Designing a minibinder against a Streptomyces DUF6461 domain-containing protein

Target sequence: MPDLLGEGFSLAFVRSLPVDDLLVRYGCAPDSLQRMTLADAREEALDDEEGVMICAGRSGDWSFALQHWGVRILEEGVVQKVSAGTTAVVLISTASAPAFMYVRDGSEICGFDPGLPHLRYGTDPDRFSAEMARAGLPTDGSPAGPGVVSAMLRFAGDTFGLSLSQSSVLRDELLIGTVPEHD

Starting binder sequence: SFFLVYLWKETKEGGYKEFYVLKFLIKDPDDTITPEELKEIVEELVEEFEEEFGDDSKVNVLVKEVN

A model of the two together, with the target as the first chain:
């Protein structure tokens, strides 16, 4: 999955929520929603100077939202709106600031930087300690090894059953929305 | 307490968007500041820096208190 999407992306998986609802909760204008492939969406995002493009699709019981070269999901209020009435898992893959967050109905249950997995936040920051340790994310203050993003993705896959297949991402039409910029 | 502080901005140069993100770990051993107060301090410092160097691009700030 990270190799398919390159560096500098954010993913939000949201359980039992239609993709169009996910994009609207994320802040996309409802009249901006359109279907296109990932390749076309990437080309349009590179040329688009007017807004933030979010790509959404399905993976089992989850809908996912993908933003390339951005972390809009971390802006104030966004993860609360996205997770309302359900569960969201946020996975951020950047070179300098990878991040994990588990949110339920707007409550940030557990979050961390996989490079510092012993330093966690949330209302239940120890909730996944065993799952993290099994995936190679030390929870006891031991140094994190190399490949922390791979370990974070393994942790998420093993714990929540999250996956994106190359075929689903590359060949299927996704739903694309635009979050308006005001500046 | 420790704080994870995220700073990021999106910029539009050369006909496409670029994205910059930094993360800091800040220690407050005396528990003298809340995450909200630290966010405000960081935002003010960023604004002062941007004024001095003529950069009016918005920088986003997120602060999380870690355990």
């Amino acid at each position: 999955m990270p190799d398919l999407l390159g560096e500098g992306f954010s993913l939000a998986f949201v359980r039992s929520l239609p993709v169009d609802d996910l994009l609207v909760r994320y802040g996309c204008a409802p009249d901006s929603l359109q279907r296109m492939t990932l390749a076309d969406a990437r080309e349009e995002a590179l040329d688009d100077e007017e807004g933030v493009m979010i790509c959404a699709g399905r993976s089992g019981d989850w809908s996912f939202a993908l933003q390339h070269w951005g972390v809009r999901i971390l802006e104030e209020g966004v993860v609360q709106k996205v997770s309302a009435g359900t569960t969201a898992v946020v996975l951020i893959s950047t070179a300098s600031a990878p991040a994990f967050m588990y949110v339920r109905d707007g409550s940030e249950i557990c979050g961390f930087d996989p490079g510092l997995p012993h330093l966690r936040y949330g209302t239940d920051p120890d909730r996944f300690s065993a799952e993290m340790a099994r995936a190679g994310l030390p929870t006891d203050g031991s140094p994190a090894g190399p490949g922390v993003v791979s370990a974070m993705l393994r942790f998420a896959g093993d714990t929540f059953g999250l996956s994106l297949s190359q075929s689903s991402v590359l060949r299927d039409e996704l739903l694309i929305g635009t979050v308006p910029e005001h500046d | 307490s420790f704080f994870l502080v995220y700073l990021w901005k999106e910029t539009k140069e050369g006909g496409y968007k670029e994205f910059y993100v930094l993360k800091f770990l800040i220690k407050d051993p005396d528990d003298t500041i809340t995450p909200e107060e630290l966010k405000e301090i960081v935002e003010e410092l960023v604004e002062e820096f941007e004024e001095e160097f003529g950069d009016d691009s918005k920088v986003n700030v997120l602060v999380k208190e870690v355990n």

Every structure and every effect on binding described here comes from computer prediction, not experiment.

Q: The binder's Phe19, in its second strand, lies against target Trp69, Gly70 and Val71, and its Leu62, in the third, meets target Leu74. What do p.Phe19Leu and p.Leu62Ala do together?

A: The modelled interaction gets stronger, and this becomes the best design so far. Leu19 still covers Trp69 and Gly70, while Ala62 only grazes Leu74. Binder Leu4, Glu10 and Lys17 gain contacts as others fade. Smaller side chains may let the strands settle differently, but neither edit can be credited alone.

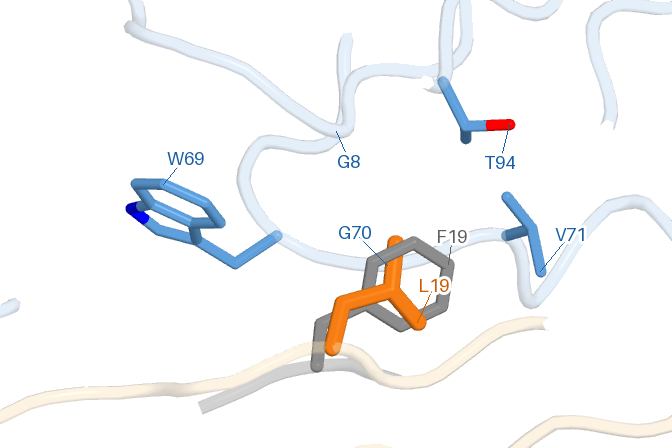
p.Phe19Leu near target Trp69, Gly70 and Val71, with the old side chain gray, the new one orange and target residues blue. Only one of the repeated predictions is pictured each time, with dashes for its possible hydrogen bonds; only those that persist from model to model count as bonds in the text.

Q: Binder Leu25 and Val66 both rest on target Leu119. How does a mutant with p.Leu25Glu and p.Val66Phe fare?

A: The pair is predicted to weaken binding greatly and is dropped. Phe66 spans target Leu119, Arg120 and Tyr121, but Glu25 leaves Leu119 and merely brushes Leu116. A carboxylate probably suits this hydrophobic patch poorly, though the bulky ring could also be responsible.

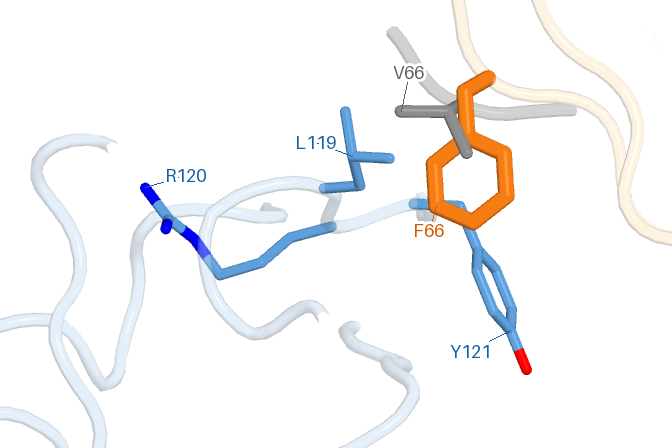
p.Val66Phe with target Leu119, Arg120 and Tyr121.

Q: Trp8, in the binder's first strand, lies across target Val71, Leu74 and Glu75. What follows from p.Trp8His?

A: The edit is computed to be unfavorable, so Trp8 stays. Histidine keeps Val71 and Leu74 but misses Glu75. Its smaller, more polar ring probably buries less of this surface.

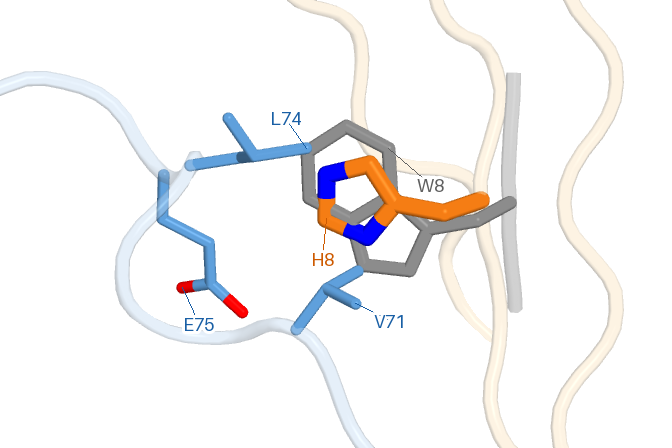
p.Trp8His beside target Val71, Leu74 and Glu75.

Q: Binder Lys12 touches target Glu49, hydrogen-bonds to the Gly51 backbone and forms a salt bridge with Glu181. What is the effect of p.Lys12Glu?

A: It is expected to hurt and is not kept. The salt bridge and hydrogen bond vanish, and Glu12 sits next to the like charge of Glu49. Repulsion from this acidic loop is a likely cause.

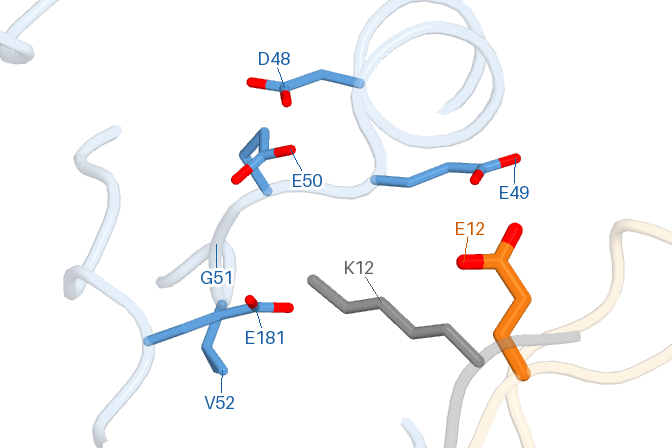
p.Lys12Glu with target Glu49, Gly51 and Glu181.

Q: What if p.Trp8Met replaces the binder's indole ring on target Val71, Leu74 and Glu75?

A: The modelled interaction gets much weaker, and the mutant is discarded. Met8 reaches Val71 and Leu74 only, and new contacts between binder Asn60 and Glu75 do not compensate. Since methionine is hydrophobic too, the breadth of a flat ring seems to matter.

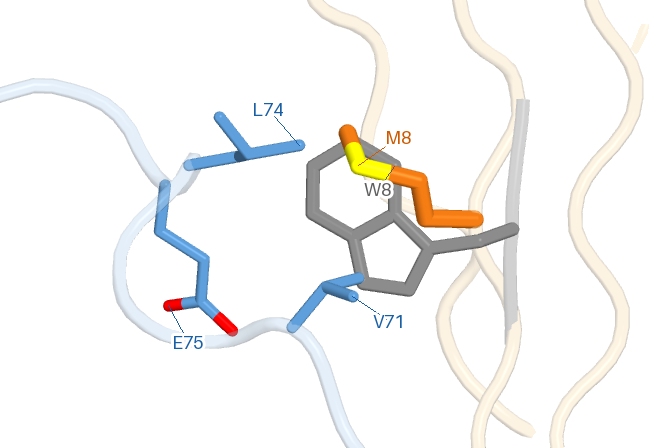
p.Trp8Met against target Val71, Leu74 and Glu75.

Q: In the second strand, binder Val21 touches target Ala97, and its backbone hydrogen-bonds to Ser96. How does p.Val21Asn compare?

A: This edit is predicted to diminish binding, so valine remains. Asn21 keeps the backbone bond and adds hydrogen bonds to target Thr94 and Ser96, but loses Ala97. The new bonds may not repay the cost of stripping water from an amide.

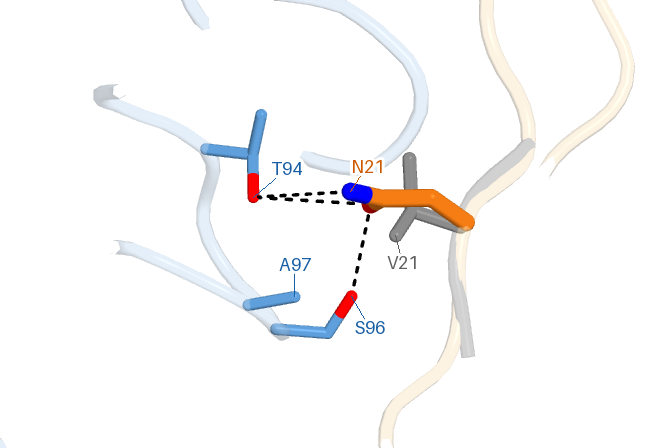
p.Val21Asn near target Thr94, Ser96 and Ala97.

Q: Binder Phe2 and Leu25, on neighbouring strands, both contact target Leu119. What happens with p.Phe2Trp and p.Leu25Gly?

A: Together they are computed to be highly unfavorable, and neither is retained. Trp2 and Gly25 both lack any lasting contact with the target. Uncovering Leu119 is a plausible cause, and glycine may also loosen the strand.

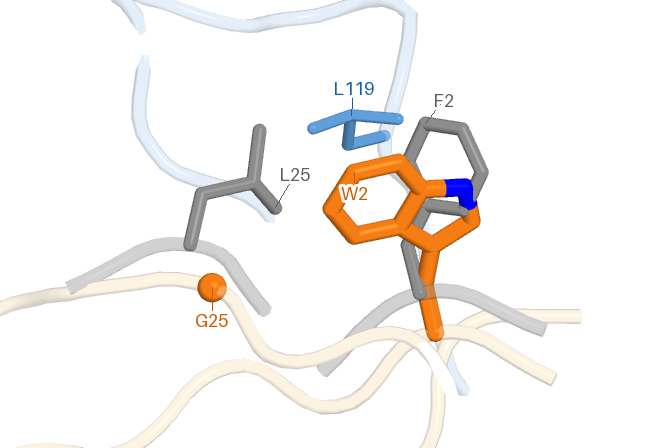
p.Phe2Trp and p.Leu25Gly with target Leu119.

Q: Binder Trp8 spans target Val71, Leu74 and Glu75. What comes of p.Trp8Val?

A: A large loss of binding is predicted, leaving the best design so far unchanged. Val8 touches only Val71. Although valine suits a strand, it appears too short to cover this patch.

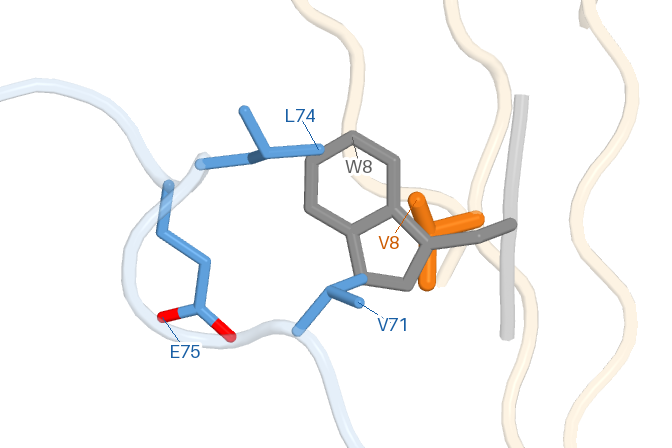
p.Trp8Val facing target Val71, Leu74 and Glu75.

Q: Binder Val21 meets target Ala97 and bonds to Ser96 through its backbone. What does p.Val21Ile do?

A: It is predicted to boost binding, and this mutant becomes the best design so far. Ile21 preserves both interactions and also reaches target Val71 and Thr94. The extra carbon probably fills spare room while keeping the branched, nonpolar shape that suits a strand.

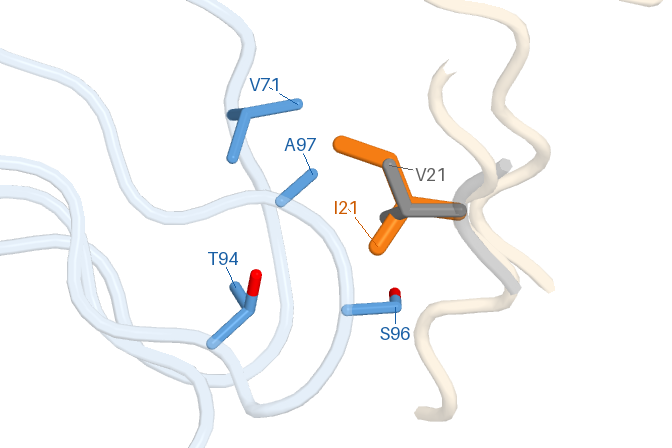
p.Val21Ile among target Val71, Thr94, Ser96 and Ala97.

Q: In the first strand, binder Leu4 touches target Tyr121. Binder Glu10 lies on target Gly70, close to the like charge of Glu75, and hydrogen-bonds to Gln67 and the Val71 backbone. How do p.Leu4Ile and p.Glu10Ile fare?

A: They are expected to hurt considerably and are set aside. Ile4 still meets Tyr121, but Ile10 only skims target Glu49, Gly51, Trp69 and Gly70. Losing the hydrogen bonds may outweigh any relief from repulsion, although an effect at position 4 cannot be excluded.

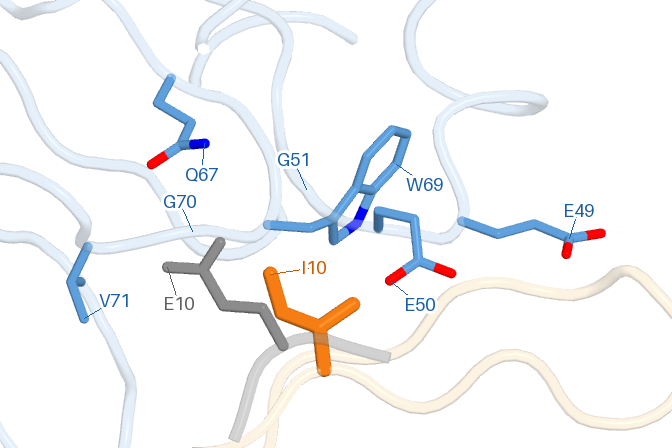
p.Glu10Ile near target Gln67, Trp69, Gly70 and Val71.

Q: In the second strand, binder Glu18 hardly touches target Trp69, while binder Lys23 forms a salt bridge with target Asp113. What results from p.Glu18Asn and p.Lys23Leu?

A: The modelled interaction gets far weaker, so both are dropped. Asn18 stays marginal. Leu23 contacts target Thr94 and makes a backbone hydrogen bond to Ser96, but cannot pair with Asp113. That missing charge pair is the likeliest explanation, though it is not tested alone.

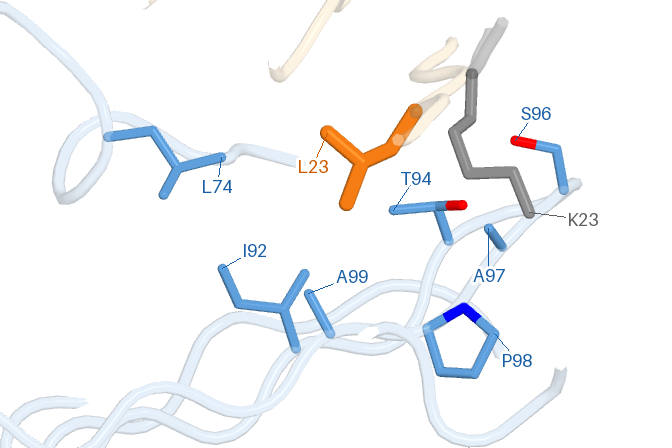
p.Lys23Leu with target Thr94, Ser96 and Ala97.

Q: Binder Leu4 sits on target Tyr121, and binder Leu19 now covers target Trp69, Gly70 and Val71. What about p.Leu4Phe with p.Leu19Ala?

A: This mutant is predicted to weaken binding sharply and is not carried forward. Phe4 shifts to target Leu116 and Leu119. Ala19 gains a backbone hydrogen bond with Trp69 but gives up its packing, and binder Glu10 loses its hydrogen bonds. Alanine may leave a gap, and the ring at position 4 may add to the penalty.

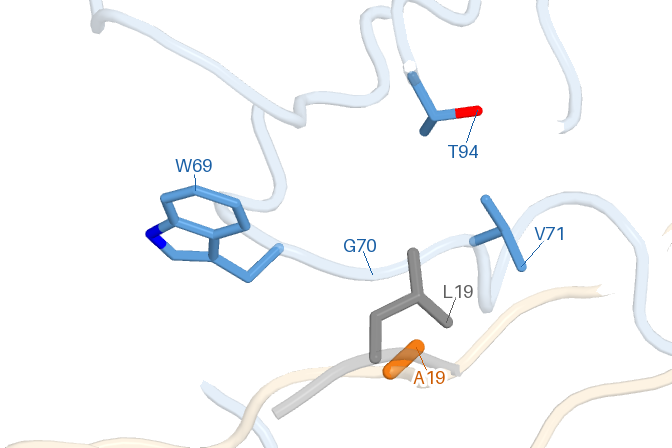
p.Leu19Ala beside target Trp69, Gly70 and Val71.

Q: With Ile21 in place, binder Trp8 still contacts target Val71, Leu74 and Glu75. What is the outcome of p.Trp8Asn?

A: The edit is computed to be strongly unfavorable, and tryptophan is kept. Asn8 retains only Val71. A short, polar side chain presumably leaves Leu74 uncovered, consistent with the other substitutions here.

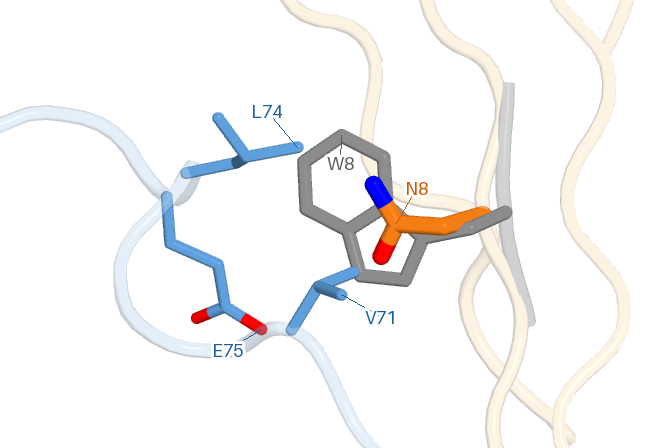
p.Trp8Asn next to target Val71, Leu74 and Glu75.

Q: Binder Lys12 hydrogen-bonds to the backbone of target Asp48 and Glu49 and pairs with Glu181. Binder Lys64, in the third strand, pairs with target Glu108 and touches Tyr121. How do p.Lys12Arg and p.Lys64Tyr compare?

A: They are predicted to diminish binding, so both lysines stay. Arg12 bonds to the backbone of target Ala45, Leu46 and Asp48, while Tyr64 lies against Met101, Glu108 and Tyr121. Both salt bridges are gone, which may cost more than the new contacts return.

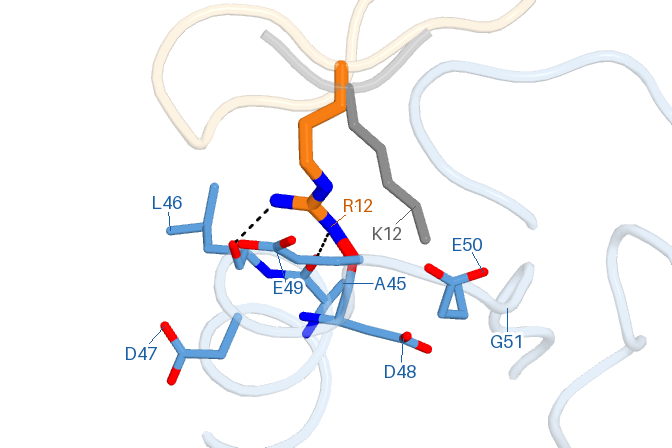
p.Lys12Arg along target Ala45, Leu46, Asp48 and Glu49.

Q: Gly15, in a binder loop, grazes target Leu46 and Glu49, and binder Leu19 rests on target Trp69, Gly70 and Val71. What do p.Gly15Arg and p.Leu19Tyr bring?

A: The modelled interaction gets weaker, and the pair is discarded. Arg15 finds no steady partner. Tyr19 touches the same residues as leucine, but binder Glu10 loses its hold on Gly70 and Val71. The ring may crowd its neighbour, or the loop may need glycine's flexibility.

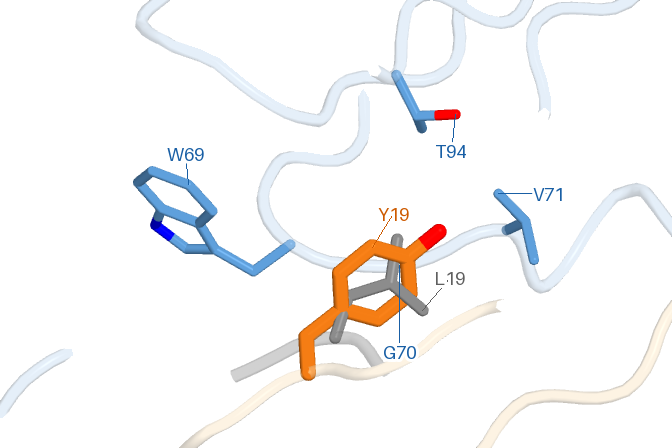
p.Leu19Tyr over target Trp69, Gly70 and Val71.

Q: Binder Phe24, in the second strand, has no lasting target contact, while binder Val66, in the third, touches target Leu119 and Arg120. What follows from p.Phe24Tyr and p.Val66Ala?

A: The pair is expected to help, giving a new best design so far. Tyr24 also stays off the target, Ala66 meets Tyr121, and binder Phe2 gains Arg120. Binder Glu10 loses its bond to the Val71 backbone. A smaller residue at 66 may ease the fit, but the contacts do not clearly explain the gain or which edit supplies it.

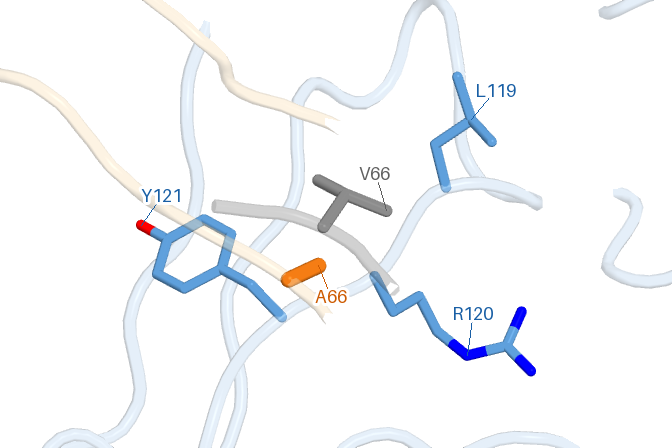
p.Val66Ala near target Leu119, Arg120 and Tyr121.

Q: Binder Glu10 now lies on target Gly70, near the like charge of Glu181, and binder Asn60, in the third strand, has no steady contact. What happens with p.Glu10Thr and p.Asn60Leu?

A: The mutant is computed to be unfavorable and is not adopted. Thr10 touches target Trp69 and hydrogen-bonds to its backbone, while Leu60 just brushes Glu75. Removing a repulsion and adding a bond looks useful, so these contacts leave the result unexplained.

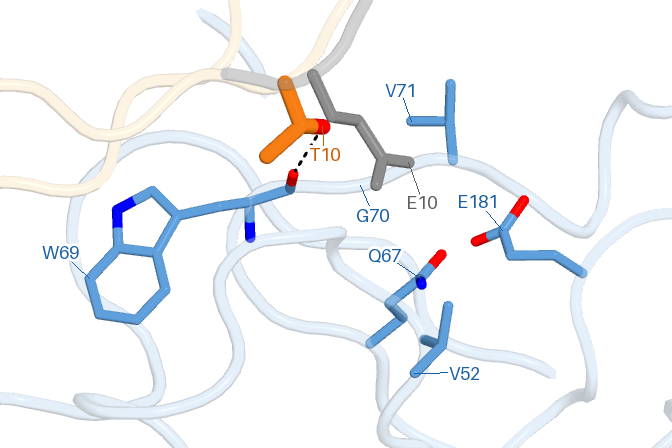
p.Glu10Thr with target Trp69, Gly70 and Glu181.

The best design overall carries p.Phe19Leu, p.Val21Ile, p.Phe24Tyr, p.Leu62Ala and p.Val66Ala. It is predicted to bind much more strongly than the starting design, and its interface is modelled with confidence.

Final binder sequence: SFFLVYLWKETKEGGYKELYILKYLIKDPDDTITPEELKEIVEELVEEFEEEFGDDSKVNVAVKEAN

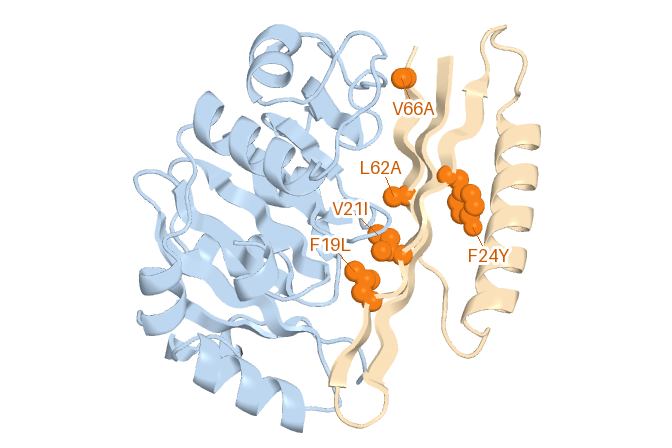
The whole final complex, with the target pale blue, the binder pale orange and side chains that differ from the start as orange spheres.

For this target, the predictions favor strands that present well-fitted hydrophobic side chains, flanked by lysines. The clearest preferences are tryptophan at binder position 8, across target Val71, Leu74 and Glu75, and isoleucine at 21, against Val71, Thr94 and Ala97. Binder Tyr6, never varied, also covers Leu74 and Ala97. Evidence from paired edits supports leucine at 19 on target Trp69 and Gly70, Phe2 and Leu25 on target Leu119, Leu4 on target Tyr121, and small residues at 62 and 66.

The predictions also favor binder Lys12 beside the target's acidic Asp48 and Glu49 and, less directly, Lys23 and Lys64 opposite target Asp113 and Glu108. Binder Glu10 is worth keeping despite nearby acids, since both mutants replacing it fare worse. The changes to avoid are shrinking Trp8, putting an acid at 12 or a polar amide at 21, and probably uncovering target Leu119 or trading salt bridges for extra packing.